Nanobody design against a peptidase M16 N-terminal domain

A binder for this site on the peptidase M16 N-terminal domain-containing protein from Rhodobacterales faces a mixed chemical problem. The surface is mostly helical, and its leucines lie among both acidic and basic side chains, so nonpolar surface must be covered without stranding the neighboring charges. All structures and outcomes here come from computation, and no affinity has been measured.

Target sequence: MSLNQTTLPNGFRIVTEHMEGLASSAIGVWVNAGARHETPQQNGIAHFLEHMAFKGTATRSSLQIAEAIEDVGGYINAYTSREVTAYYARVLENDVALGLDVIADILRNPVLDPSEVEVERGVILQEIGQALDTPDDVIFDWLQEQAYPDQPIGRTILGPSERVSAFSRDDLKLFIADHYGPEQMILSAAGAVDHDKIVKLAETLFGDMPSKKLYQVDSARFGGGEFRQVKKLYRSNLRLRFGRRHVLTAVPRDPRKPRPLLHDFRPSRRLC

Starting nanobody: EVQLVESGGGLVQAGGSLRLSCVASGITISNNPMAWYRQPPGNERDWVATIRNGQLYYADSVKGRFTVSRDNAKNTLYLQMNSLEPEDTATYYCWDLFNDIWGQGTLVTVSS

Predicted starting complex, target first:
Amino acid sequence: MSLNQTTLPNGFRIVTEHMEGLASSAIGVWVNAGARHETPQQNGIAHFLEHMAFKGTATRSSLQIAEAIEDVGGYINAYTSREVTAYYARVLENDVALGLDVIADILRNPVLDPSEVEVERGVILQEIGQALDTPDDVIFDWLQEQAYPDQPIGRTILGPSERVSAFSRDDLKLFIADHYGPEQMILSAAGAVDHDKIVKLAETLFGDMPSKKLYQVDSARFGGGEFRQVKKLYRSNLRLRFGRRHVLTAVPRDPRKPRPLLHDFRPSRRLC
Amino acid sequence: EVQLVESGGGLVQAGGSLRLSCVASGITISNNPMAWYRQPPGNERDWVATIRNGQLYYADSVKGRFTVSRDNAKNTLYLQMNSLEPEDTATYYCWDLFNDIWGQGTLVTVSS
Repeated sequence: MSLNQTTLPNGFRIVTEHMEGLASSAIGVWVNAGARHETPQQNGIAHFLEHMAFKGTATRSSLQIAEAIEDVGGYINAYTSREVTAYYARVLENDVALGLDVIADILRNPVLDPSEVEVERGVILQEIGQALDTPDDVIFDWLQEQAYPDQPIGRTILGPSERVSAFSRDDLKLFIADHYGPEQMILSAAGAVDHDKIVKLAETLFGDMPSKKLYQVDSARFGGGEFRQVKKLYRSNLRLRFGRRHVLTAVPRDPRKPRPLLHDFRPSRRLC
Repeated sequence: EVQLVESGGGLVQAGGSLRLSCVASGITISNNPMAWYRQPPGNERDWVATIRNGQLYYADSVKGRFTVSRDNAKNTLYLQMNSLEPEDTATYYCWDLFNDIWGQGTLVTVSS
């Protein structure tokens, strides 16, 4: 196994690990924007934005986003944590370009349709209600806070109902403008991947994003932690996919809706 | 058989214009993300421009001077290059991202 890193001129970073004998690839973009980057008035907006990323782009409807990856037998999902928002897919080697194109589209071109904002607000408010009725989930949130003691205390990923009820399309656009810059992004890929090809794909899909210069990131710390999460997701998704219980627990209305990181079905990921 | 064939390169004086073509055969490039790359003499390939999902992206060094476009009826990708500078001298390649196919390249030389 070999780890390779490249940074594009605009600060966008690429990290890959080739794993011999695999026919599939785990790919994703991690954005250094999570609950800890929210102001108190923005609490919950990173997670809200993650939902909205899947509700249509300038070129793909919500249905077309889902079909693009599933029609080739792949899997696409996202999660929001205290530190990051991640958008990731698992695909066969030959579909890596398609997977990265879809991820680039949902990151860069979300429509944020006002009617879809209202629909997703309802979904998220219901999600908050379910989390409060599930004591084990509350305990896991508390345990994650103790494992990451340098994070803002008491701020939930879902956000308080009052804040979620008030977010507008303009609030979402402002958060994107402030926190979705190329210096805050890492493309991570593991499995059947070729670093030089991934770099060319990233140049083509993200290379023209304007650098913000105002954002400062500890590249070594940010890159290393997120790469391990991609590698864990690849192995966890293999077990969950073939174990199948994860698919059967999908929410009936929108099986694509993201979940907070602690509530993913990846049993070994909690002690970063 | 599947291929991309670039053409339209040549010698041009600084300030001039060229239009490159990339004709696809054996595949359909409509709706696929497509890119132009260039390789200056003795250097690695550099990204130039991308067309995907109706959107156009350009490297900073060519913004305002180069325009990428696609004619789906002719299965052809174009690069219009205006206000050429000697630094634009390179072999230009087209790339179909989804099929991972490169053309053979066409040489552009910009003289002072």

Numbering runs sequentially along each chain, without an antibody numbering scheme. At the start, the binder's CDR3 lies against target A97, L98, K197, K200 and L201, while CDR2 reaches target T59, D101, R108 and L205. Binder framework residues Y37, W47 and W102 meet the stretch from target K200 to D208. Every swap is in the binder, and each variant is compared with the parent sequence, the best design up to that point.

The first variant is N53R+L97F. Binder N53 rests against target T59, and binder L97 against target L201 and T204. The pair is predicted to weaken binding. No reliable pose emerges, so there are no new contacts to read and neither larger side chain can be singled out.

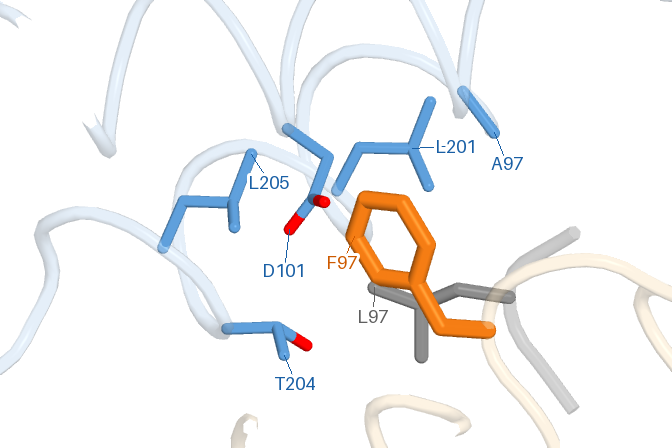
L97F near target A97, D101, L201, T204 and L205, with the old side chain gray, the new one orange and target residues blue. Here and below, any dashes link polar atoms that lie close in one sampled model; the text counts only contacts that most of the models share.

R52K+L97Y changes binder R52, which forms a salt bridge with target D101 and leans on L205, along with the leucine that covers target L201 and T204. Predicted affinity is lower. The placement is uncertain, and chemistry offers no obvious explanation, since lysine keeps the charge and tyrosine can still cover nonpolar surface.

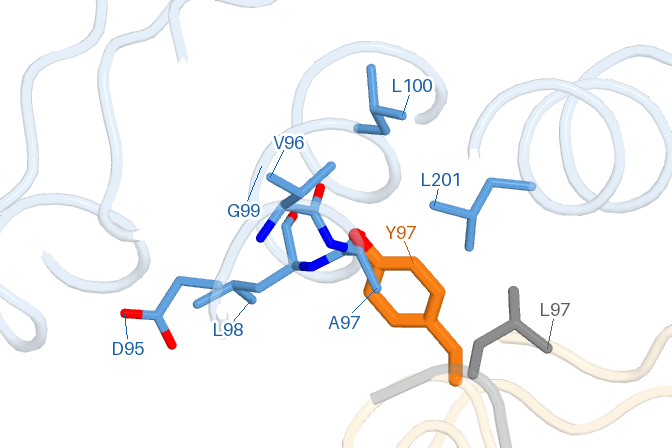
L97Y overlaid on the parent pose, near target residues D95 to L100 and L201.

In Q55Y+F98N, binder Q55 starts with a hydrogen bond to target N109, and binder F98 lies across target A97, L98 and D101. The variant comes out behind in the prediction and has no dependable pose. A small amide may cover that patch poorly, though the glutamine swap could also contribute.

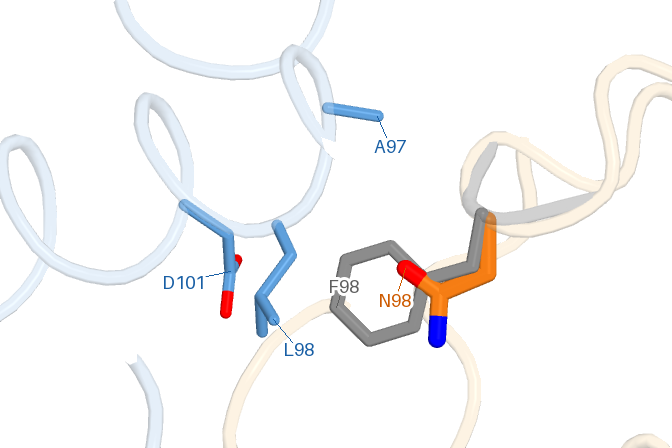
F98N overlaid on the parent pose, beside target A97, L98 and D101.

P33Q+R52S replaces a CDR1 proline that only grazes target D101 and the arginine that pairs with it. The modelled interaction gets weaker, with no clear docking position. Serine cannot supply the salt bridge, and removing proline may loosen the loop, so either could be responsible.

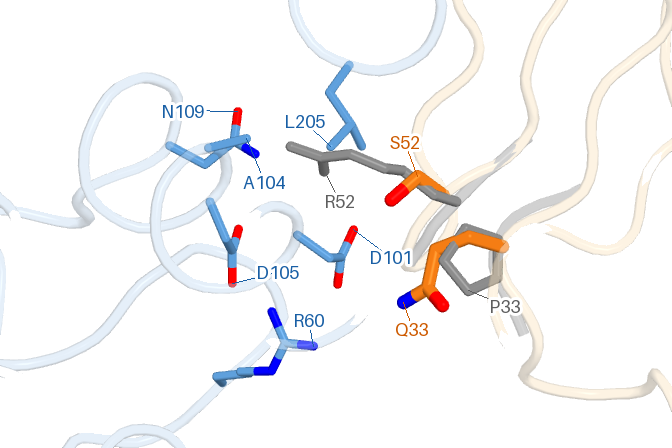
R52S and P33Q overlaid on the parent pose, near target D101, D105 and L205.

Q55H+F98D again alters the glutamine bonded to target N109 and the ring over target A97, L98 and D101. These swaps are predicted to destabilize the complex. The pose is unresolved, but an aspartate here would plausibly lose nonpolar contact and face the like charge of target D101.

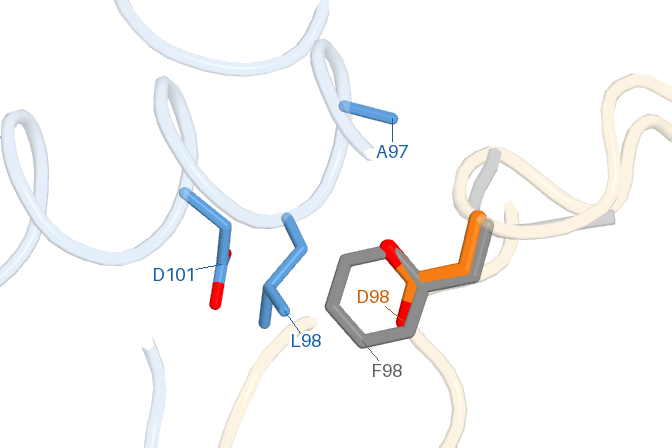
F98D overlaid on the parent pose, beside target A97, L98 and D101.

R52Y+N53R changes CDR2 neighbors, the first touching target D101 and L205 and the second target T59. Predicted binding weakens, and the model finds no convincing arrangement. A positive charge moved one position along the loop may not substitute for the original salt bridge.

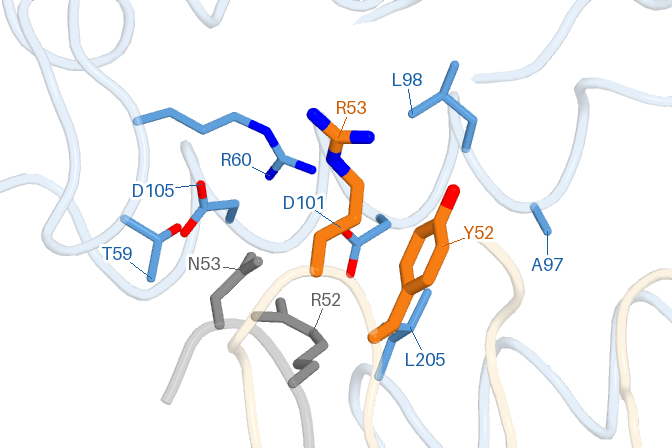
R52Y and N53R near target T59, R60, D101, D105 and L205.

Y57A+L97Y changes binder Y57, which lies against target R108 and D208, and the leucine on target L201 and T204. This variant is predicted to strengthen binding greatly, and it becomes the parent sequence. Binder Y97 keeps the leucine's contacts, extends to target A97, D101 and L205, and hydrogen bonds to the backbone of target A97. Binder A57 touches only target D208. Elsewhere, binder D100 gains a salt bridge with target K200 and binder Y37 settles against target E203, while binder Y37 and T50 lose their hydrogen bonds to target T204 and binder W47 loses contact with it.

Tyrosine seems suited to bridging the two target helices, with a ring for the leucines and a hydroxyl for the backbone. Yet the same swap came out behind in the prediction alongside R52K, so context matters. Trimming binder position 57 may let the nanobody settle differently, but neither swap is isolated.

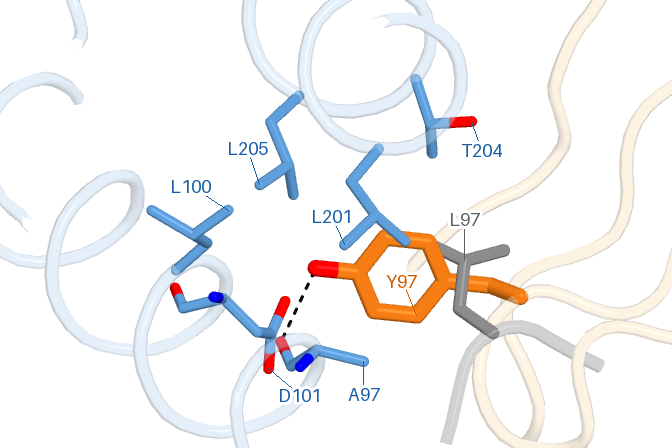
L97Y among target A97, L100, D101, L201, T204 and L205.

A35T+Y97E changes a binder alanine at the fringe of target T204 and the tyrosine spanning target A97 to L205. Predicted affinity is far lower, and no trustworthy pose remains. Glutamate would put a negative charge among leucines and near target D101, a likely cost, although the threonine may add crowding.

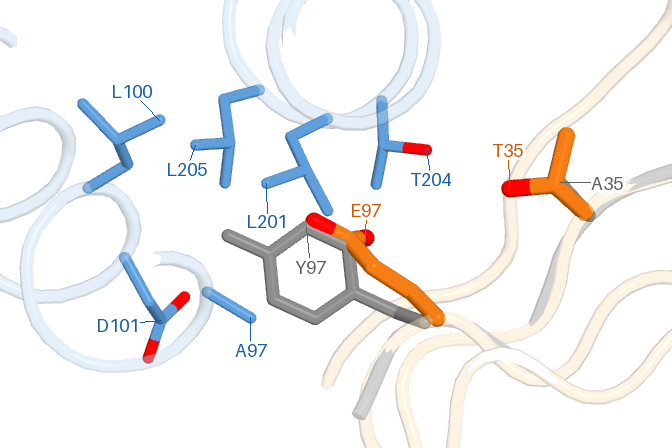
Y97E and A35T overlaid on the parent pose, near target A97, D101, L201, T204 and L205.

T50R+R52K alters binder T50, which rests on target T204, and binder R52, which now bonds to both the side chain and backbone of target D101 while touching L205. The modelled interaction gets stronger, and both swaps enter the parent sequence. Binder R50 stays against target T204, hydrogen bonds to its backbone and forms a salt bridge with target D208. Binder K52 keeps the D101 salt bridge and L205 contact, without the backbone bond.

The added charge pair may outweigh the closeness of binder R50 to the similarly charged target R108, though the two swaps share the result. K52 and Y97, earlier a losing pair, now coexist in the company of binder A57 and R50.

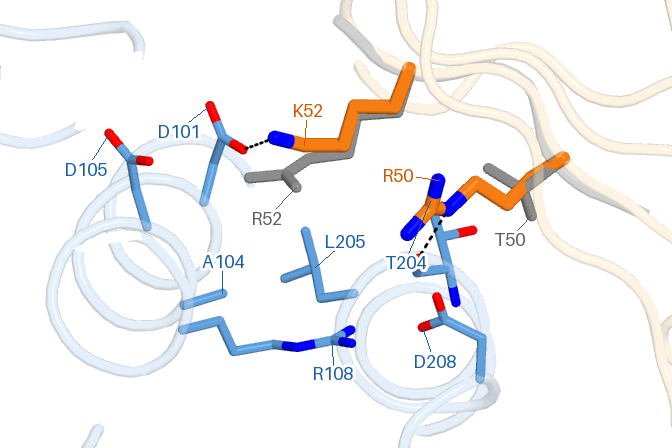
R52K and T50R near target D101, R108, T204, L205 and D208.

R50S+W95E replaces the arginine linked to target T204 and D208, and binder W95, which covers target K200 and L201. It comes out far behind in the prediction, with its position on the target undefined. Serine forfeits the salt bridge, and glutamate probably cannot match a tryptophan's broad nonpolar face, even with a lysine nearby.

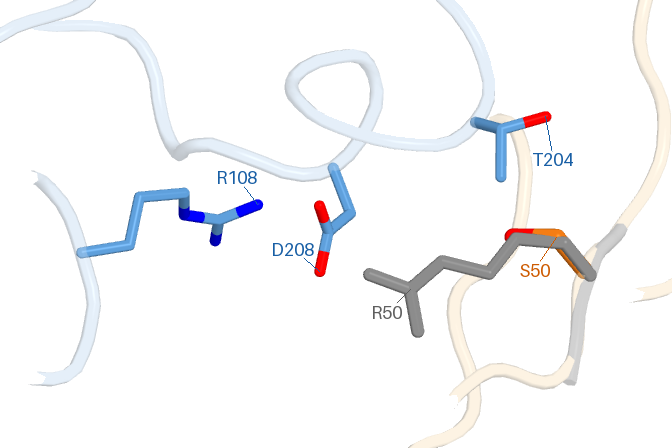
R50S overlaid on the parent pose, near target R108, T204 and D208.

R50L+Y97R changes that same arginine together with the tyrosine between the target helices. The pair is predicted to destabilize the complex severely, and no pose is credible. Leucine cannot pair with target D208, and arginine may be a poor fit against target L201 and L205.

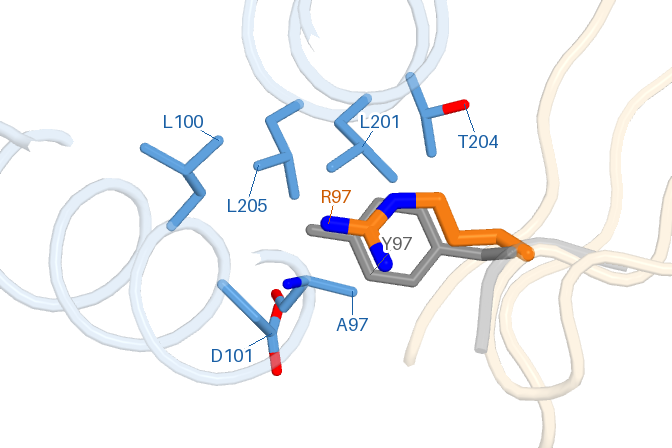
Y97R overlaid on the parent pose, among target A97, D101, L201, T204 and L205.

F98Y+D100S alters the ring on target A97, L98 and D101, and binder D100, which touches target K197 and pairs with K200. Predicted binding is much weaker. With no settled structure, the lost negative charge is a reasonable suspect, but the added hydroxyl on the ring cannot be cleared.

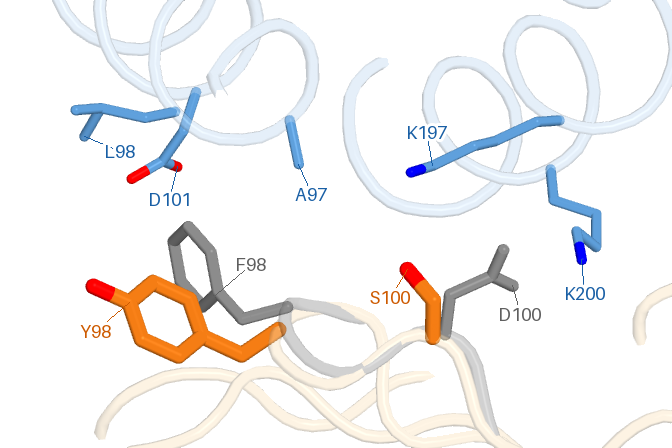
F98Y and D100S overlaid on the parent pose, near target A97, L98, D101, K197 and K200.

P33S+N53Q changes the binder proline, now just brushing target T204, and the asparagine on target T59. Predicted affinity falls sharply, and the pose becomes unreliable. Such light contacts do not explain the result; an effect on loop shape is possible.

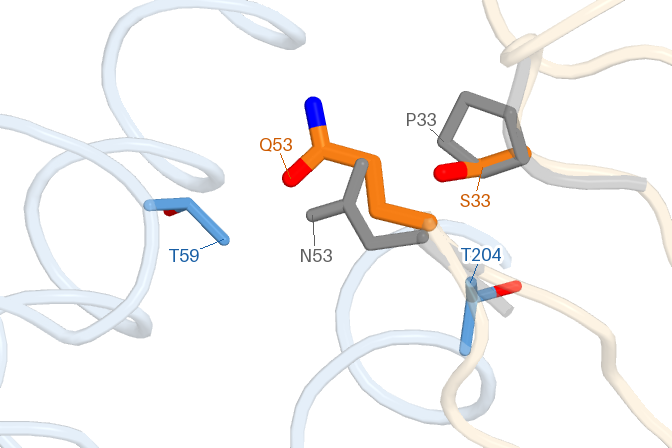
N53Q and P33S overlaid on the parent pose, near target T59 and T204.

K52V+F98L changes two binder residues that meet target D101, the lysine also touching target L205 and the phenylalanine target A97 and L98. The modelled interaction gets much weaker. Binder V52 makes no lasting contact, and binder L98 keeps target A97 and L98 but no longer reaches D101. Binder Y97 loses its hydrogen bond and packing with target A97, and binder D100 loses its salt bridge to target K200.

The binder's framework gains contacts: Y37 hydrogen bonds to target T204 and the K200 backbone, and W47 touches target T204. These resemble the starting interface, suggesting that a looser hold around target D101 lets the nanobody slip toward its earlier seating.

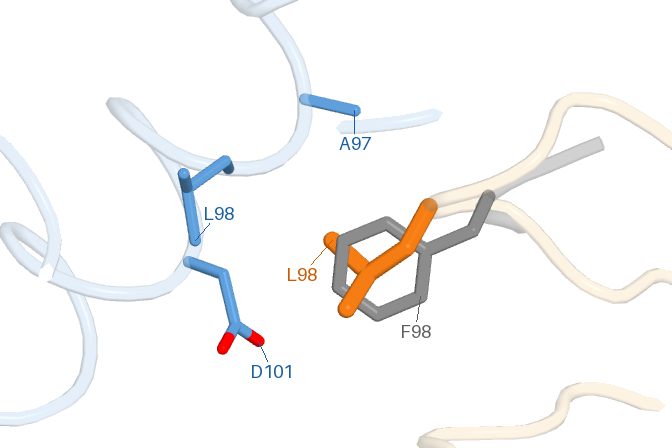
F98L beside target A97, L98 and D101.

A57G+F98V shrinks the binder alanine against target D208 and the ring over target A97, L98 and D101. It is predicted to weaken binding greatly, leaving no well-supported pose. Valine probably covers too little of the patch, and glycine may make the backbone too flexible.

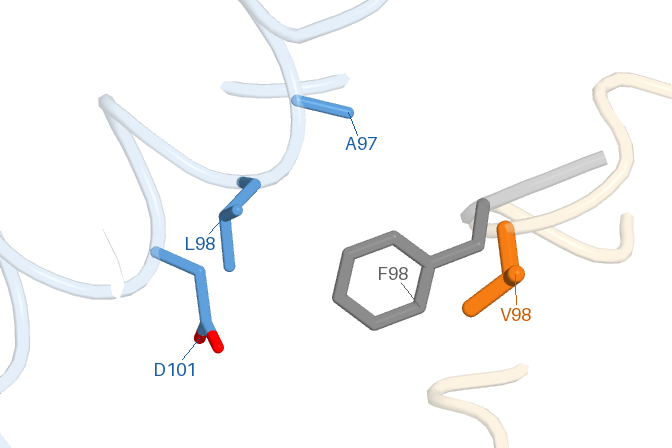
F98V overlaid on the parent pose, beside target A97, L98 and D101.

R50Y+D100G replaces the binder's charged partners for target D208 and K200. The variant falls far behind in the prediction. Its placement is doubtful, but neither new residue can form a salt bridge, so losing both pairings is a plausible cause.

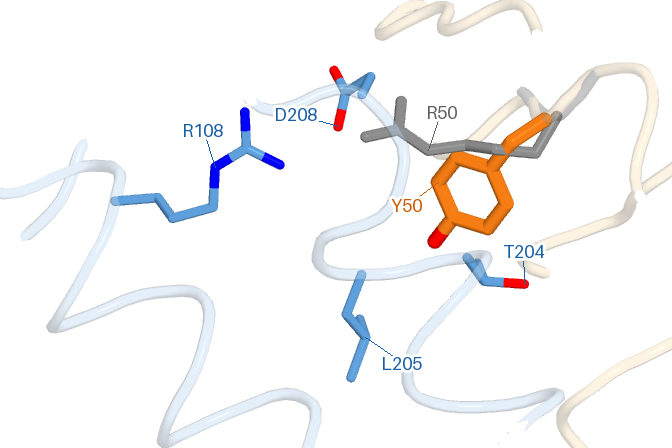
R50Y near target R108, T204, L205 and D208.

Y97K+D100W changes the tyrosine bonded to the target A97 backbone and the aspartate beside target K197 and K200. Predicted affinity is much lower, with no consistent pose. Lysine would bring charge onto the target leucines, while tryptophan would remove the counter-charge for target K200; their separate effects are unknown.

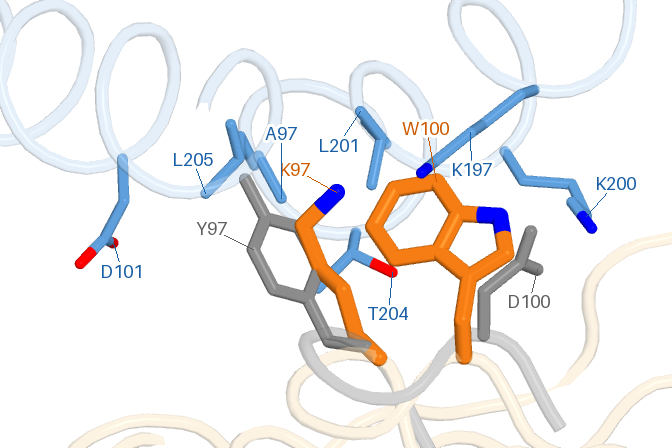
Y97K and D100W overlaid on the parent pose, near target A97, D101, K197, K200, L201 and L205.

The best design overall carries T50R+R52K+Y57A+L97Y. Its predicted binding is far stronger than that of the starting nanobody, and its interface is modelled with confidence.

Final nanobody: EVQLVESGGGLVQAGGSLRLSCVASGITISNNPMAWYRQPPGNERDWVARIKNGQLAYADSVKGRFTVSRDNAKNTLYLQMNSLEPEDTATYYCWDYFNDIWGQGTLVTVSS

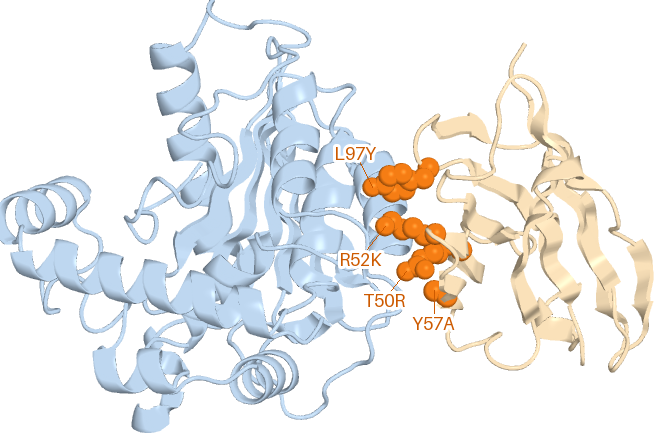
The whole final complex, with the target pale blue, the binder pale orange and side chains that differ from the start as orange spheres.

The predictions favor an aromatic center in CDR3: binder W95 over target K200 and L201, binder Y97 reaching across target L201 and L205 to the A97 backbone, and binder F98 over target A97 and L98. Around it they favor matched charges, with binder R50 facing target D208, a lysine or arginine at binder 52 facing target D101, and binder D100 facing target K200. A small alanine at binder 57 accompanies this arrangement, and binder Y37, W47 and W102 support it along target K200 to G207.

The predictions disfavor variants that put charge at binder 95, 97 or 98, shrink the ring at 98, or remove the peripheral salt bridges. Variants changing binder P33 or N53 also lose out, despite those residues' light contacts. Because all swaps come in pairs, these preferences apply most securely to the combination as a whole.